Designing a minibinder against a lactoylglutathione lyase family enzyme

The target is a catechol 2,3-dioxygenase-like enzyme of the lactoylglutathione lyase family, from Actinomycetota, or possibly one domain of it.

Target sequence: MLATLPAFSSFSVLDIDEAAHFYGDVLGLSTSVARGMLTLTLGSGAHVLVYPKPHHEPASHTVLMFPTDDIVTTVEWARSRGVVFEMLDGVGDDGIMPANEWGPANAWFRDPSGNWLSIVGEPASDPVEGS

The site comprises the target's strand residues Met37, Leu49, Tyr51 and Pro52, and its loop residues Phe8, Leu14, Asp15, Arg35, Gly36, Lys53, Pro54, His55 and Glu57. The binder is a 94-residue helical protein that faces it with helices 2 and 3.

Starting binder: GIPEAVRRLDELAEEAFRRARELAEALRSGAPLEEIEGAKKRFYAAATEFSRLYNAVKNDPEFRPYAARIKEKLDELDFLWEALFQSYYRVMTQ

Modelled complex:
């Protein structure tokens, strides 16, 4: 049955060494390169296989999401590492799209192969009211 | 020009298909790991060169009469890479 198999997620890149530098050195993820494949070990403990693809076309969706309880600090840290955030409509000067009625705050960026990644904030929290 | 680019795309596709067959045979026959890795690199290099040239010409209006035929070759190479990489993964992780 599938539930007991050691499944993992995967996505493609154009160049494994370039990806290893980005995910390992720039983003600080735990990485392993062997036989032309890149394995990411995520903060959750999950593994992701990153593999080379000659005609890589980035997905239209986010392939990795990094949830944080402090999006401002997390985005500033990433920028200090060289991450360039996408300045989409509604994104502030800091690269953060504020939380709104449709979802939490978000900041989007790309890996060197054009794959979408995001830092995802918590939903807007209510201010503490006097009781 | 575009006719010259299309001729080169045809040549690169033929090379990439040949390299794919080499990789498939190496995997099926249980060749040494070094031979399998070499075959994979050669297929990847040829397929990558095809992809780069395709991307360079795909939006040129003069390419339009050739587009469907060349896209079929791209789709075949893309499928072969996906299938052969799965076989490669299974061999290399056993």
């Amino acid at each position: 049955m599938l539930a007991t198999l050691p499944a993992f997620s995967s996505f493609s890149v154009l160049d494994i060494d370039e990806a290893a530098h980005f995910y390992g050195d720039v983003l600080g993820l735990s990485t392993s390169v062997a036989r032309g494949m890149l394995t990411l070990t995520l903060g959750s403990g999950a593994h992701v296989l990153v593999y080379p693809k000659p005609h890589h076309e980035p997905a239209s969706h986010t392939v990795l999401m990094f949830p944080t309880d402090d999006i401002v600090t997390t985005v500033e840290w990433a920028r200090s590492r060289g991450v360039v955030f996408e300045m989409l409509d509604g994104v502030g000067d800091d690269g953060i799209m504020p939380a709104n009625e449709w979802g939490p705050a978000n900041a989007w960026f790309r890996d060197p192969s054009g794959n979408w990644l995001s830092i995802v904030g918590e939903p807007a929290s209510d201010p503490v009211e006097g009781s | 020009g575009i006719p010259e680019a299309v001729r080169r795309l045809d040549e690169l596709a033929e090379e990439a298909f040949r390299r794919a067959r080499e990789l498939a045979e190496a995997l099926r026959s249980g060749a040494p790991l070094e031979e399998i890795e070499g075959a994979k690199k050669r297929f990847y290099a040829a397929a990558t060169e095809f992809s780069r040239l395709y991307n360079a010409v795909k939006n040129d209006p003069e390419f339009r009469p050739y587009a469907a035929r060349i896209k079929e070759k791209l789709d075949e190479l893309d499928f072969l890479w996906e299938a052969l990489f799965q076989s490669y993964y299974r061999v290399m992780t056993q």

All structures and binding effects described here are computed predictions, not measurements. Substitutions are in the binder, and each variant is compared with its parent, the best design so far.

Does E37N improve binding to the target? No, predicted binding declines. The binder's Glu37, on helix 2, only grazes the target's Arg35, and asparagine makes no lasting contact. Removing a negative charge near that arginine may cost some attraction. The starting design remains the parent.

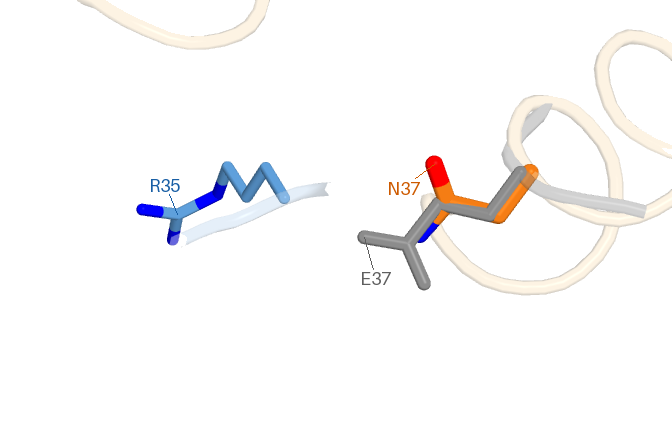
E37N beside the target's Arg35, with the old side chain in gray, the new one in orange and the target in blue. The close-ups each come from a single predicted structure, whose polar contacts are dashed; the text goes by what most predictions agree on, which may be fewer bonds.

What does Y44K/S51N do to the interaction? It loosens it, according to the prediction. On helix 2, the binder's Tyr44 hydrogen-bonds to the target's Leu14 backbone and lies against Pro52, Lys53 and Pro54, whereas lysine merely brushes this surface. The binder's Asn51 stays against the target's His55 but hydrogen-bonds to the Pro54 backbone instead of the histidine. Losing the aromatic ring is a plausible cause, though the substitutions are not tested separately.

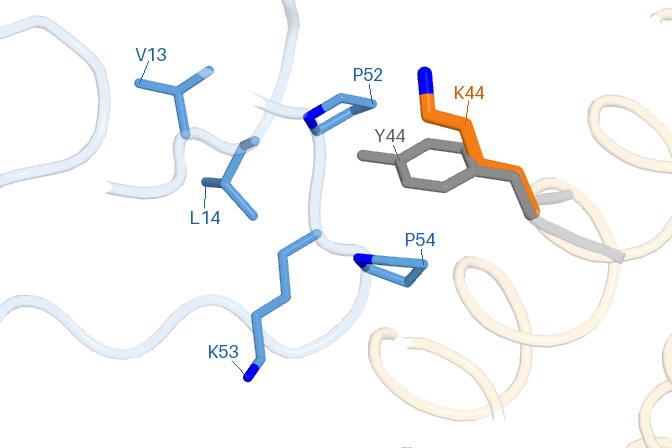
Y44K with the target's Val13, Leu14, Pro52, Lys53 and Pro54.

Would T48S make the binder better? Probably, yes: predicted binding improves. Threonine and serine at this helix 2 position both only skim the target's Pro54, but the binder's Tyr44 gains a hydrogen bond to the target's Lys53 backbone. Removing a methyl group may let the neighbors settle more comfortably. This variant becomes the parent.

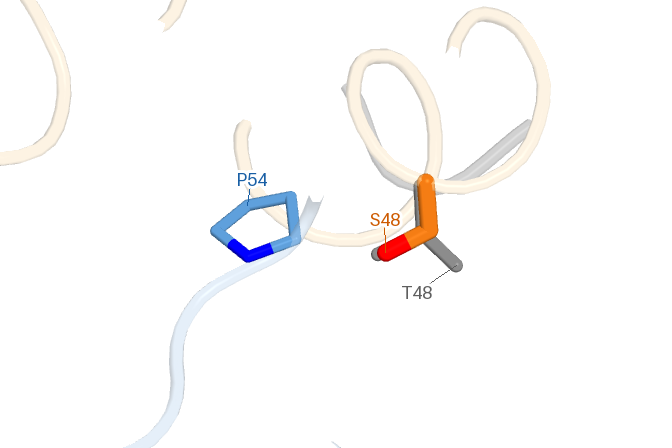
T48S beside the target's Pro54.

In what direction, if any, would S51V/E82A move binding? Sharply downward, in the model. The binder's Val51 still rests on the target's His55 but cannot hydrogen-bond to it. On helix 3, alanine gives up Glu82's hydrogen bond and packing with the target's Tyr51 and its salt bridge to Lys53. The binder's Asp78 also trades Lys53 for His55, and its Glu37 meets Arg35. The lysine is left without its acidic partners, which may explain much of the drop, though either substitution could contribute.

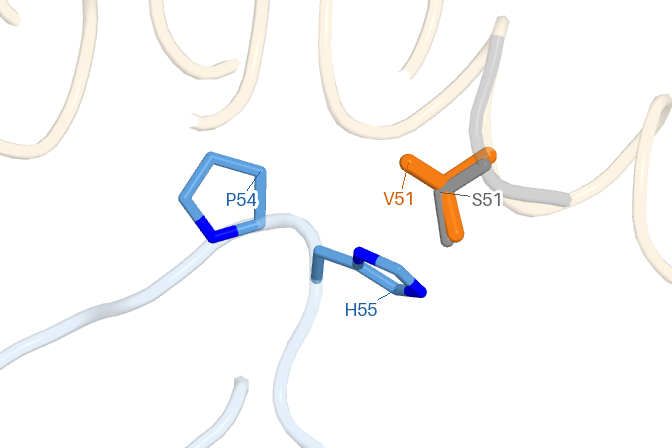
S51V with the target's Pro54 and His55.

Is the L23F variant a poorer binder than the parent? Yes, it is predicted to be poorer. Neither side chain at this helix 1 position keeps contact with the target, so the interface offers no explanation. The larger ring might disturb the binder's own packing.

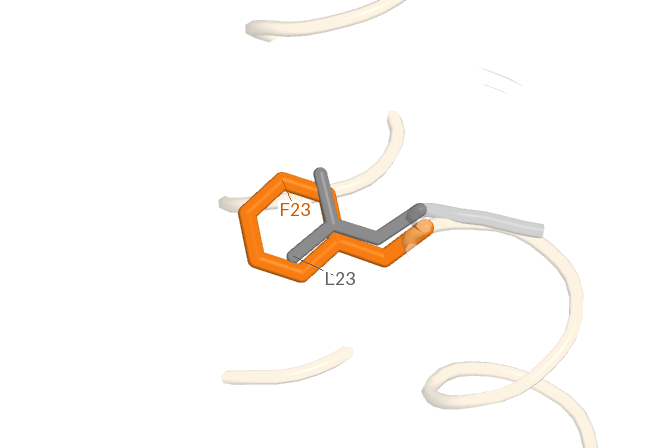
L23F, with no target residue close enough to draw.

With K41R, is binding tightened or loosened? Loosened, by the look of the prediction. This helix 2 substitution keeps the positive charge, and neither residue steadily engages the target. The contacts leave the decline unexplained.

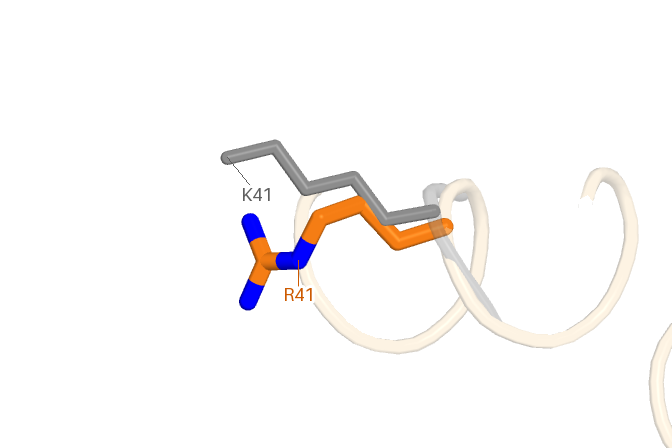
K41R, with no target residue near enough to show.

Does P3R improve on the parent? No, predicted binding is on a par. The position lies at the start of helix 1, away from the target. The binder's Glu37 comes to rest against the target's Arg35 without evident benefit, and the parent is kept.

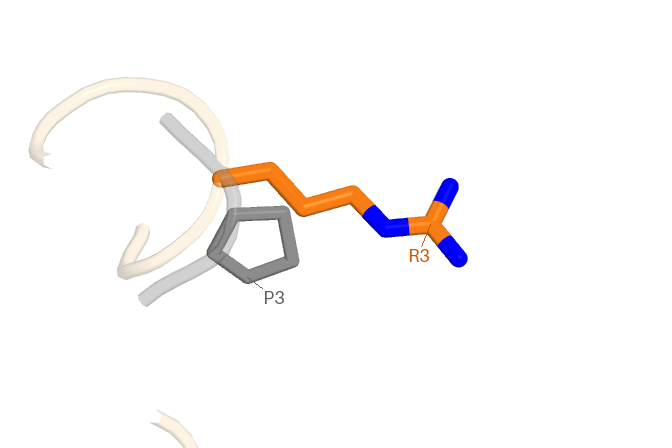
P3R, with no target residue within drawing range.

What does Y89L do to the interaction? It greatly loosens it in the model. The binder's Tyr89, on helix 3, covers the target's Phe8, Met37 and Leu49, while leucine reaches only Met37. Being hydrophobic is apparently not enough here: the patch seems to need the length and breadth of a ring.

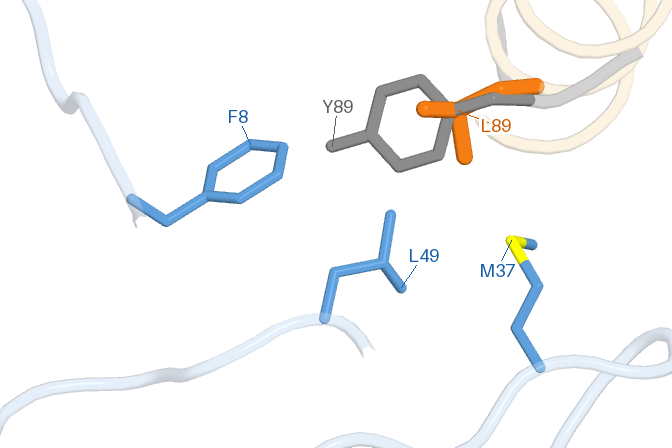
Y89L with the target's Phe8, Met37 and Leu49.

Would S87A make the binder better? Probably not; predicted binding looks unchanged. Neither residue at this helix 3 position holds on to the target. The binder's Ser51 picks up a hydrogen bond to the target's Pro54 backbone, but the variant gains no clear advantage and is set aside.

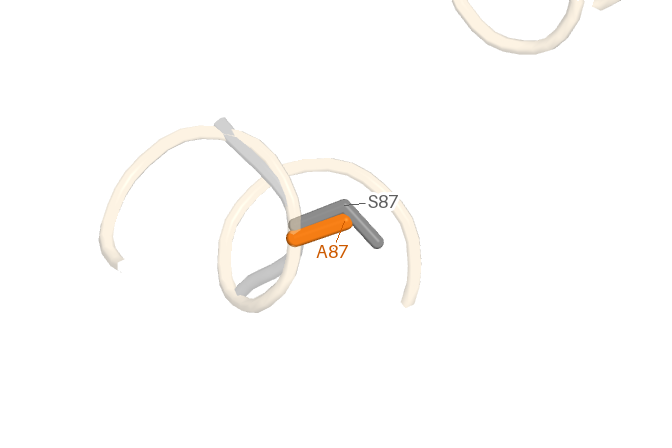
S87A, with no target residue close enough to draw.

Which way, if any, would A47F/Q86D move binding? Upward, the prediction says. On helix 2, the binder's Ala47 touches only the target's Pro54, while phenylalanine extends to His55 too. Position 86, on helix 3, has no steady target contact before or after. The binder's Glu37 now leans on the target's Arg35, and its Tyr44 loses the bond to the Lys53 backbone. An aromatic face suits proline and histidine rings, which may explain the gain, but neither substitution is tested alone. Both pass into the new parent.

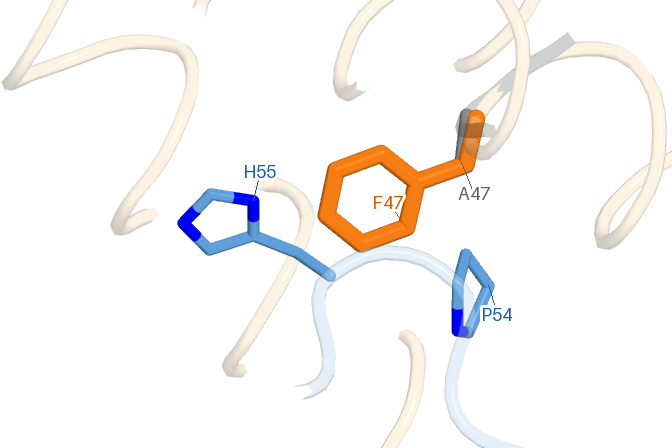
A47F with the target's Pro54 and His55.

On this new parent, does S87A give a poorer binder? No, the two are predicted to be equivalent. The binder's position 87 again stays clear of the target, so its hydroxyl appears dispensable in both backgrounds. The parent keeps its serine.

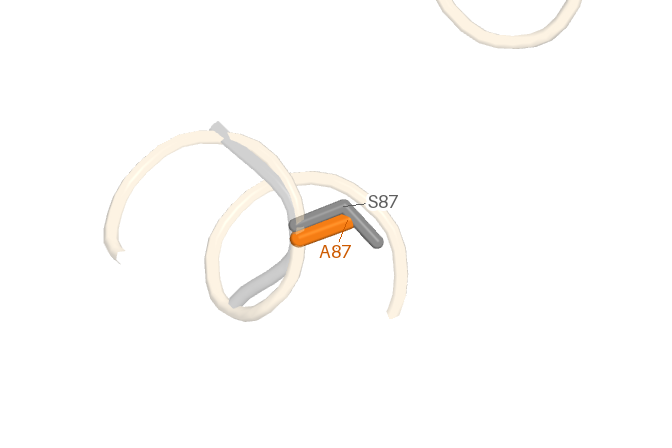
S87A in the A47F/Q86D background, with no target residue near enough to show.

With E82N, is binding tightened or loosened? The model has it loosened. The binder's Asn82 hydrogen-bonds to the target's Lys53, but the salt bridge is gone, as are the hydrogen bond and packing with Tyr51. Glutamate seems to supply both the charge for the lysine and the reach for the tyrosine.

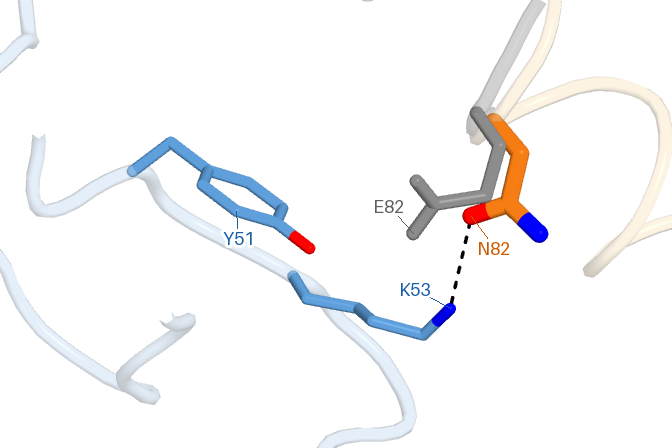
E82N with the target's Tyr51 and Lys53.

Compared with the parent, does K40F bind better? Yes, predicted binding improves. The binder's Lys40, on helix 2, hovers at the edge of the target's Arg35, Gly36 and Pro52, whereas phenylalanine settles onto Pro52. The binder's Phe85 shifts its contact from that proline to Leu49. The gain plausibly comes from better nonpolar coverage, and perhaps from removing a positive charge near the arginine. This variant becomes the parent.

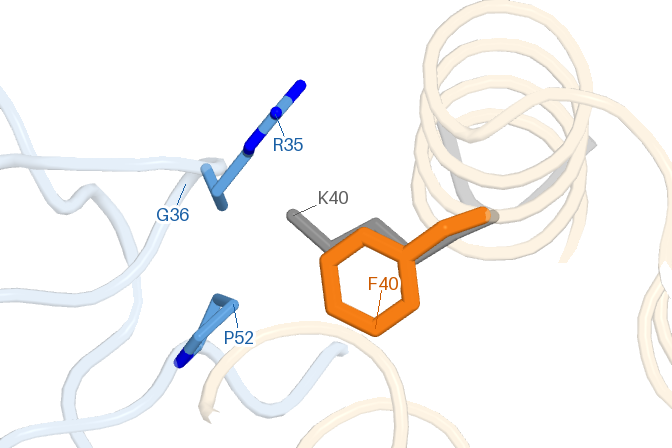
K40F with the target's Arg35, Gly36 and Pro52.

What does E37D do to the interaction? It is predicted to loosen it. In this parent, the binder's Glu37 lies against the target's Arg35 and forms a salt bridge with it. Aspartate keeps the charge but scarcely reaches the arginine, and the binder's Leu33 loses its contact there too. Together with E37N, this suggests that the position needs glutamate's length.

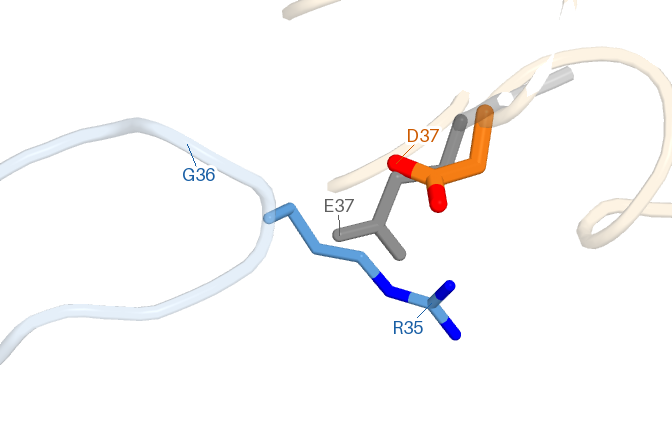
E37D with the target's Arg35 and Gly36.

Would F40P/M92E make the binder better? Probably not; the prediction is much worse. Proline at the binder's position 40 gives up the target's Pro52, which the binder's Phe85 touches again. On helix 3, Glu92 keeps methionine's contact with the target's Arg35 and adds a salt bridge, but the binder's Glu37 lets go of that arginine, and Ser51 loses its bond to the Pro54 backbone. Proline may distort helix 2 as well as removing an aromatic contact, though the blame cannot be divided.

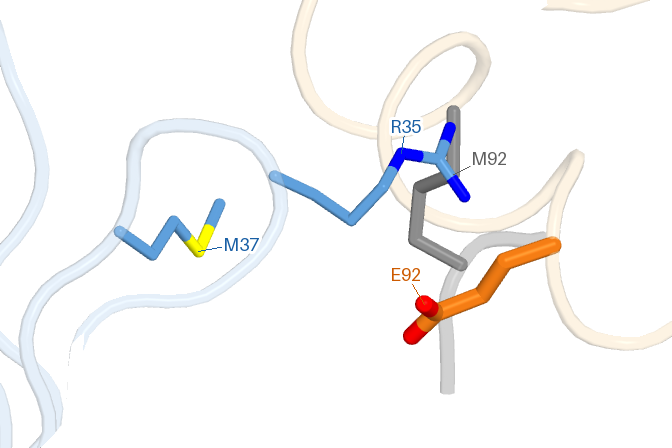
M92E with the target's Arg35 and Met37.

In what direction would M92A move binding? In neither; predicted binding stays put. Alanine still touches the target's Arg35, so the binder's long methionine side chain seems to add little. The parent is retained.

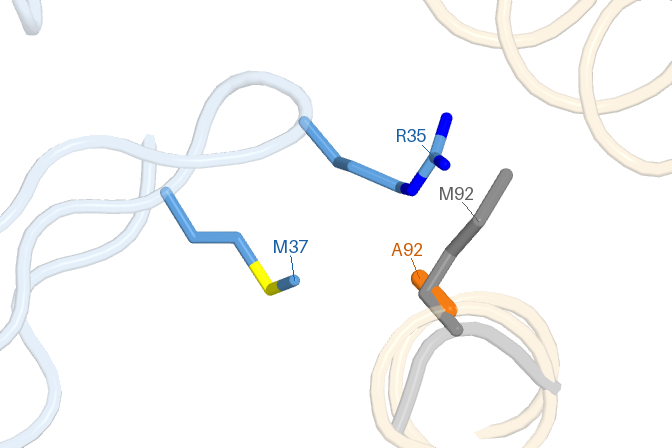
M92A with the target's Arg35 and Met37.

Is the D78Q/E82S variant a poorer binder than the parent? Yes, far poorer by prediction. These neighboring acids on the binder's helix 3 both pair with the target's Lys53. Gln78 rests against the target's His55 instead, and Ser82 holds neither Lys53 nor Tyr51. As with S51V/E82A, a large drop accompanies the loss of charge pairing at the lysine, although Asp78's own share is unknown.

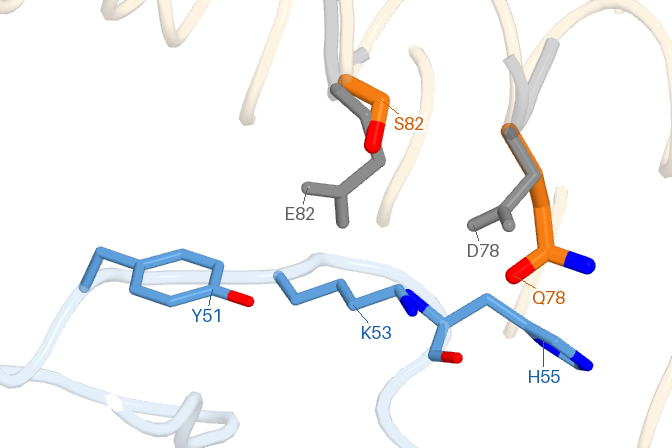
D78Q/E82S with the target's Tyr51, Lys53 and His55.

With L74G, is binding tightened or loosened? Loosened, judging by the model. The binder's Leu74, on helix 3, supports the target's His55, and glycine has no side chain to do so. The binder's Ser51 also loses its bond to the target's Pro54 backbone. Glycine's flexibility may additionally weaken the helix.

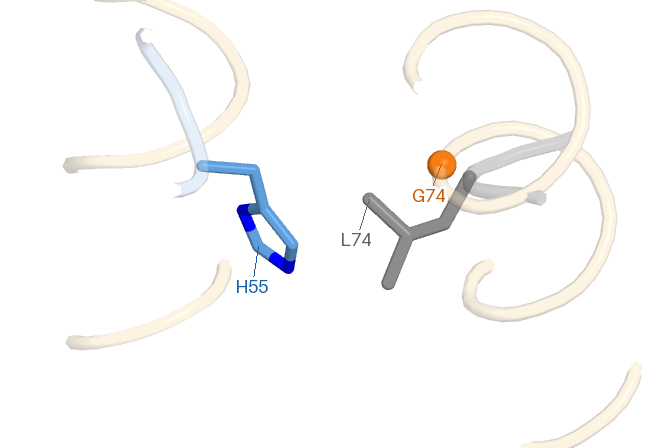
L74G beside the target's His55.

Does F85I improve on the parent? No, predicted binding declines. The binder's Phe85, on helix 3, spans the target's Met37, Leu49 and Tyr51. Isoleucine misses Leu49, and a new contact between the binder's Tyr88 and the target's Met37 does not appear to compensate. A flat ring probably covers these strands better than a short, branched chain.

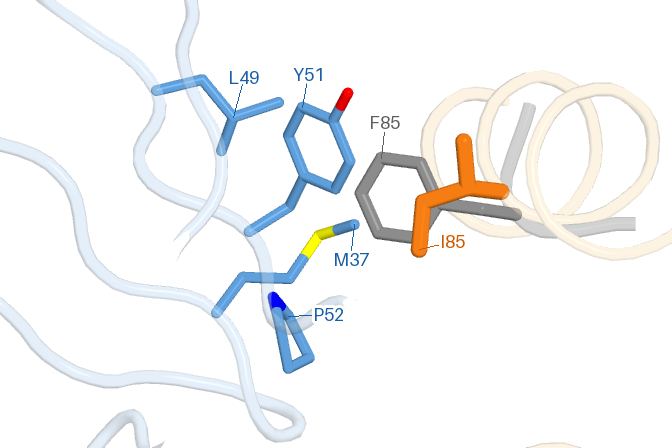
F85I with the target's Met37, Leu49, Tyr51 and Pro52.

The best design overall carries K40F/A47F/T48S/Q86D. It is predicted to bind far better than the starting design, and its interface is modelled with confidence.

Final binder: GIPEAVRRLDELAEEAFRRARELAEALRSGAPLEEIEGAFKRFYAAFSEFSRLYNAVKNDPEFRPYAARIKEKLDELDFLWEALFDSYYRVMTQ

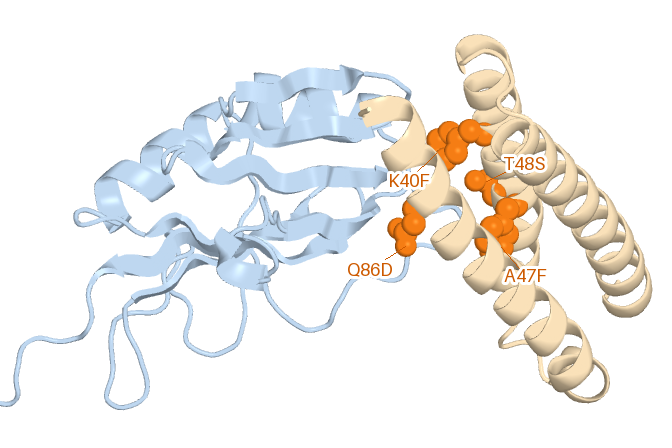
The final complex, with the target in pale blue, the binder in pale orange and the side chains that differ from the start as orange spheres.

The predictions favor aromatic rings over this target's nonpolar surfaces. The binder's Phe85 and Tyr89 cover the patch formed by the target's Phe8, Met37, Leu49 and Tyr51, and aliphatic replacements fare worse. The binder's Phe40, Tyr44, Phe47 and Trp81 line the target's stretch from Pro52 to His55, though Trp81 is never varied and positions 44 and 47 change only alongside others. Around the target's His55, the favored design keeps the binder's nonpolar Leu74 and hydrogen-bonding Ser51, with serine preferred to threonine at nearby position 48.

They also favor acids that reach the target's basic residues: the binder's Glu37 for Arg35, and its Glu82, accompanied by Asp78, for Lys53. The binder's positions 3, 87 and 92 tolerate the changes tried singly, but a lack of target contact does not guarantee tolerance, as positions 23 and 41 show. The predictions argue against shortening or neutralizing the interface acids, shrinking the aromatic side chains, and placing glycine or proline within the binding helices.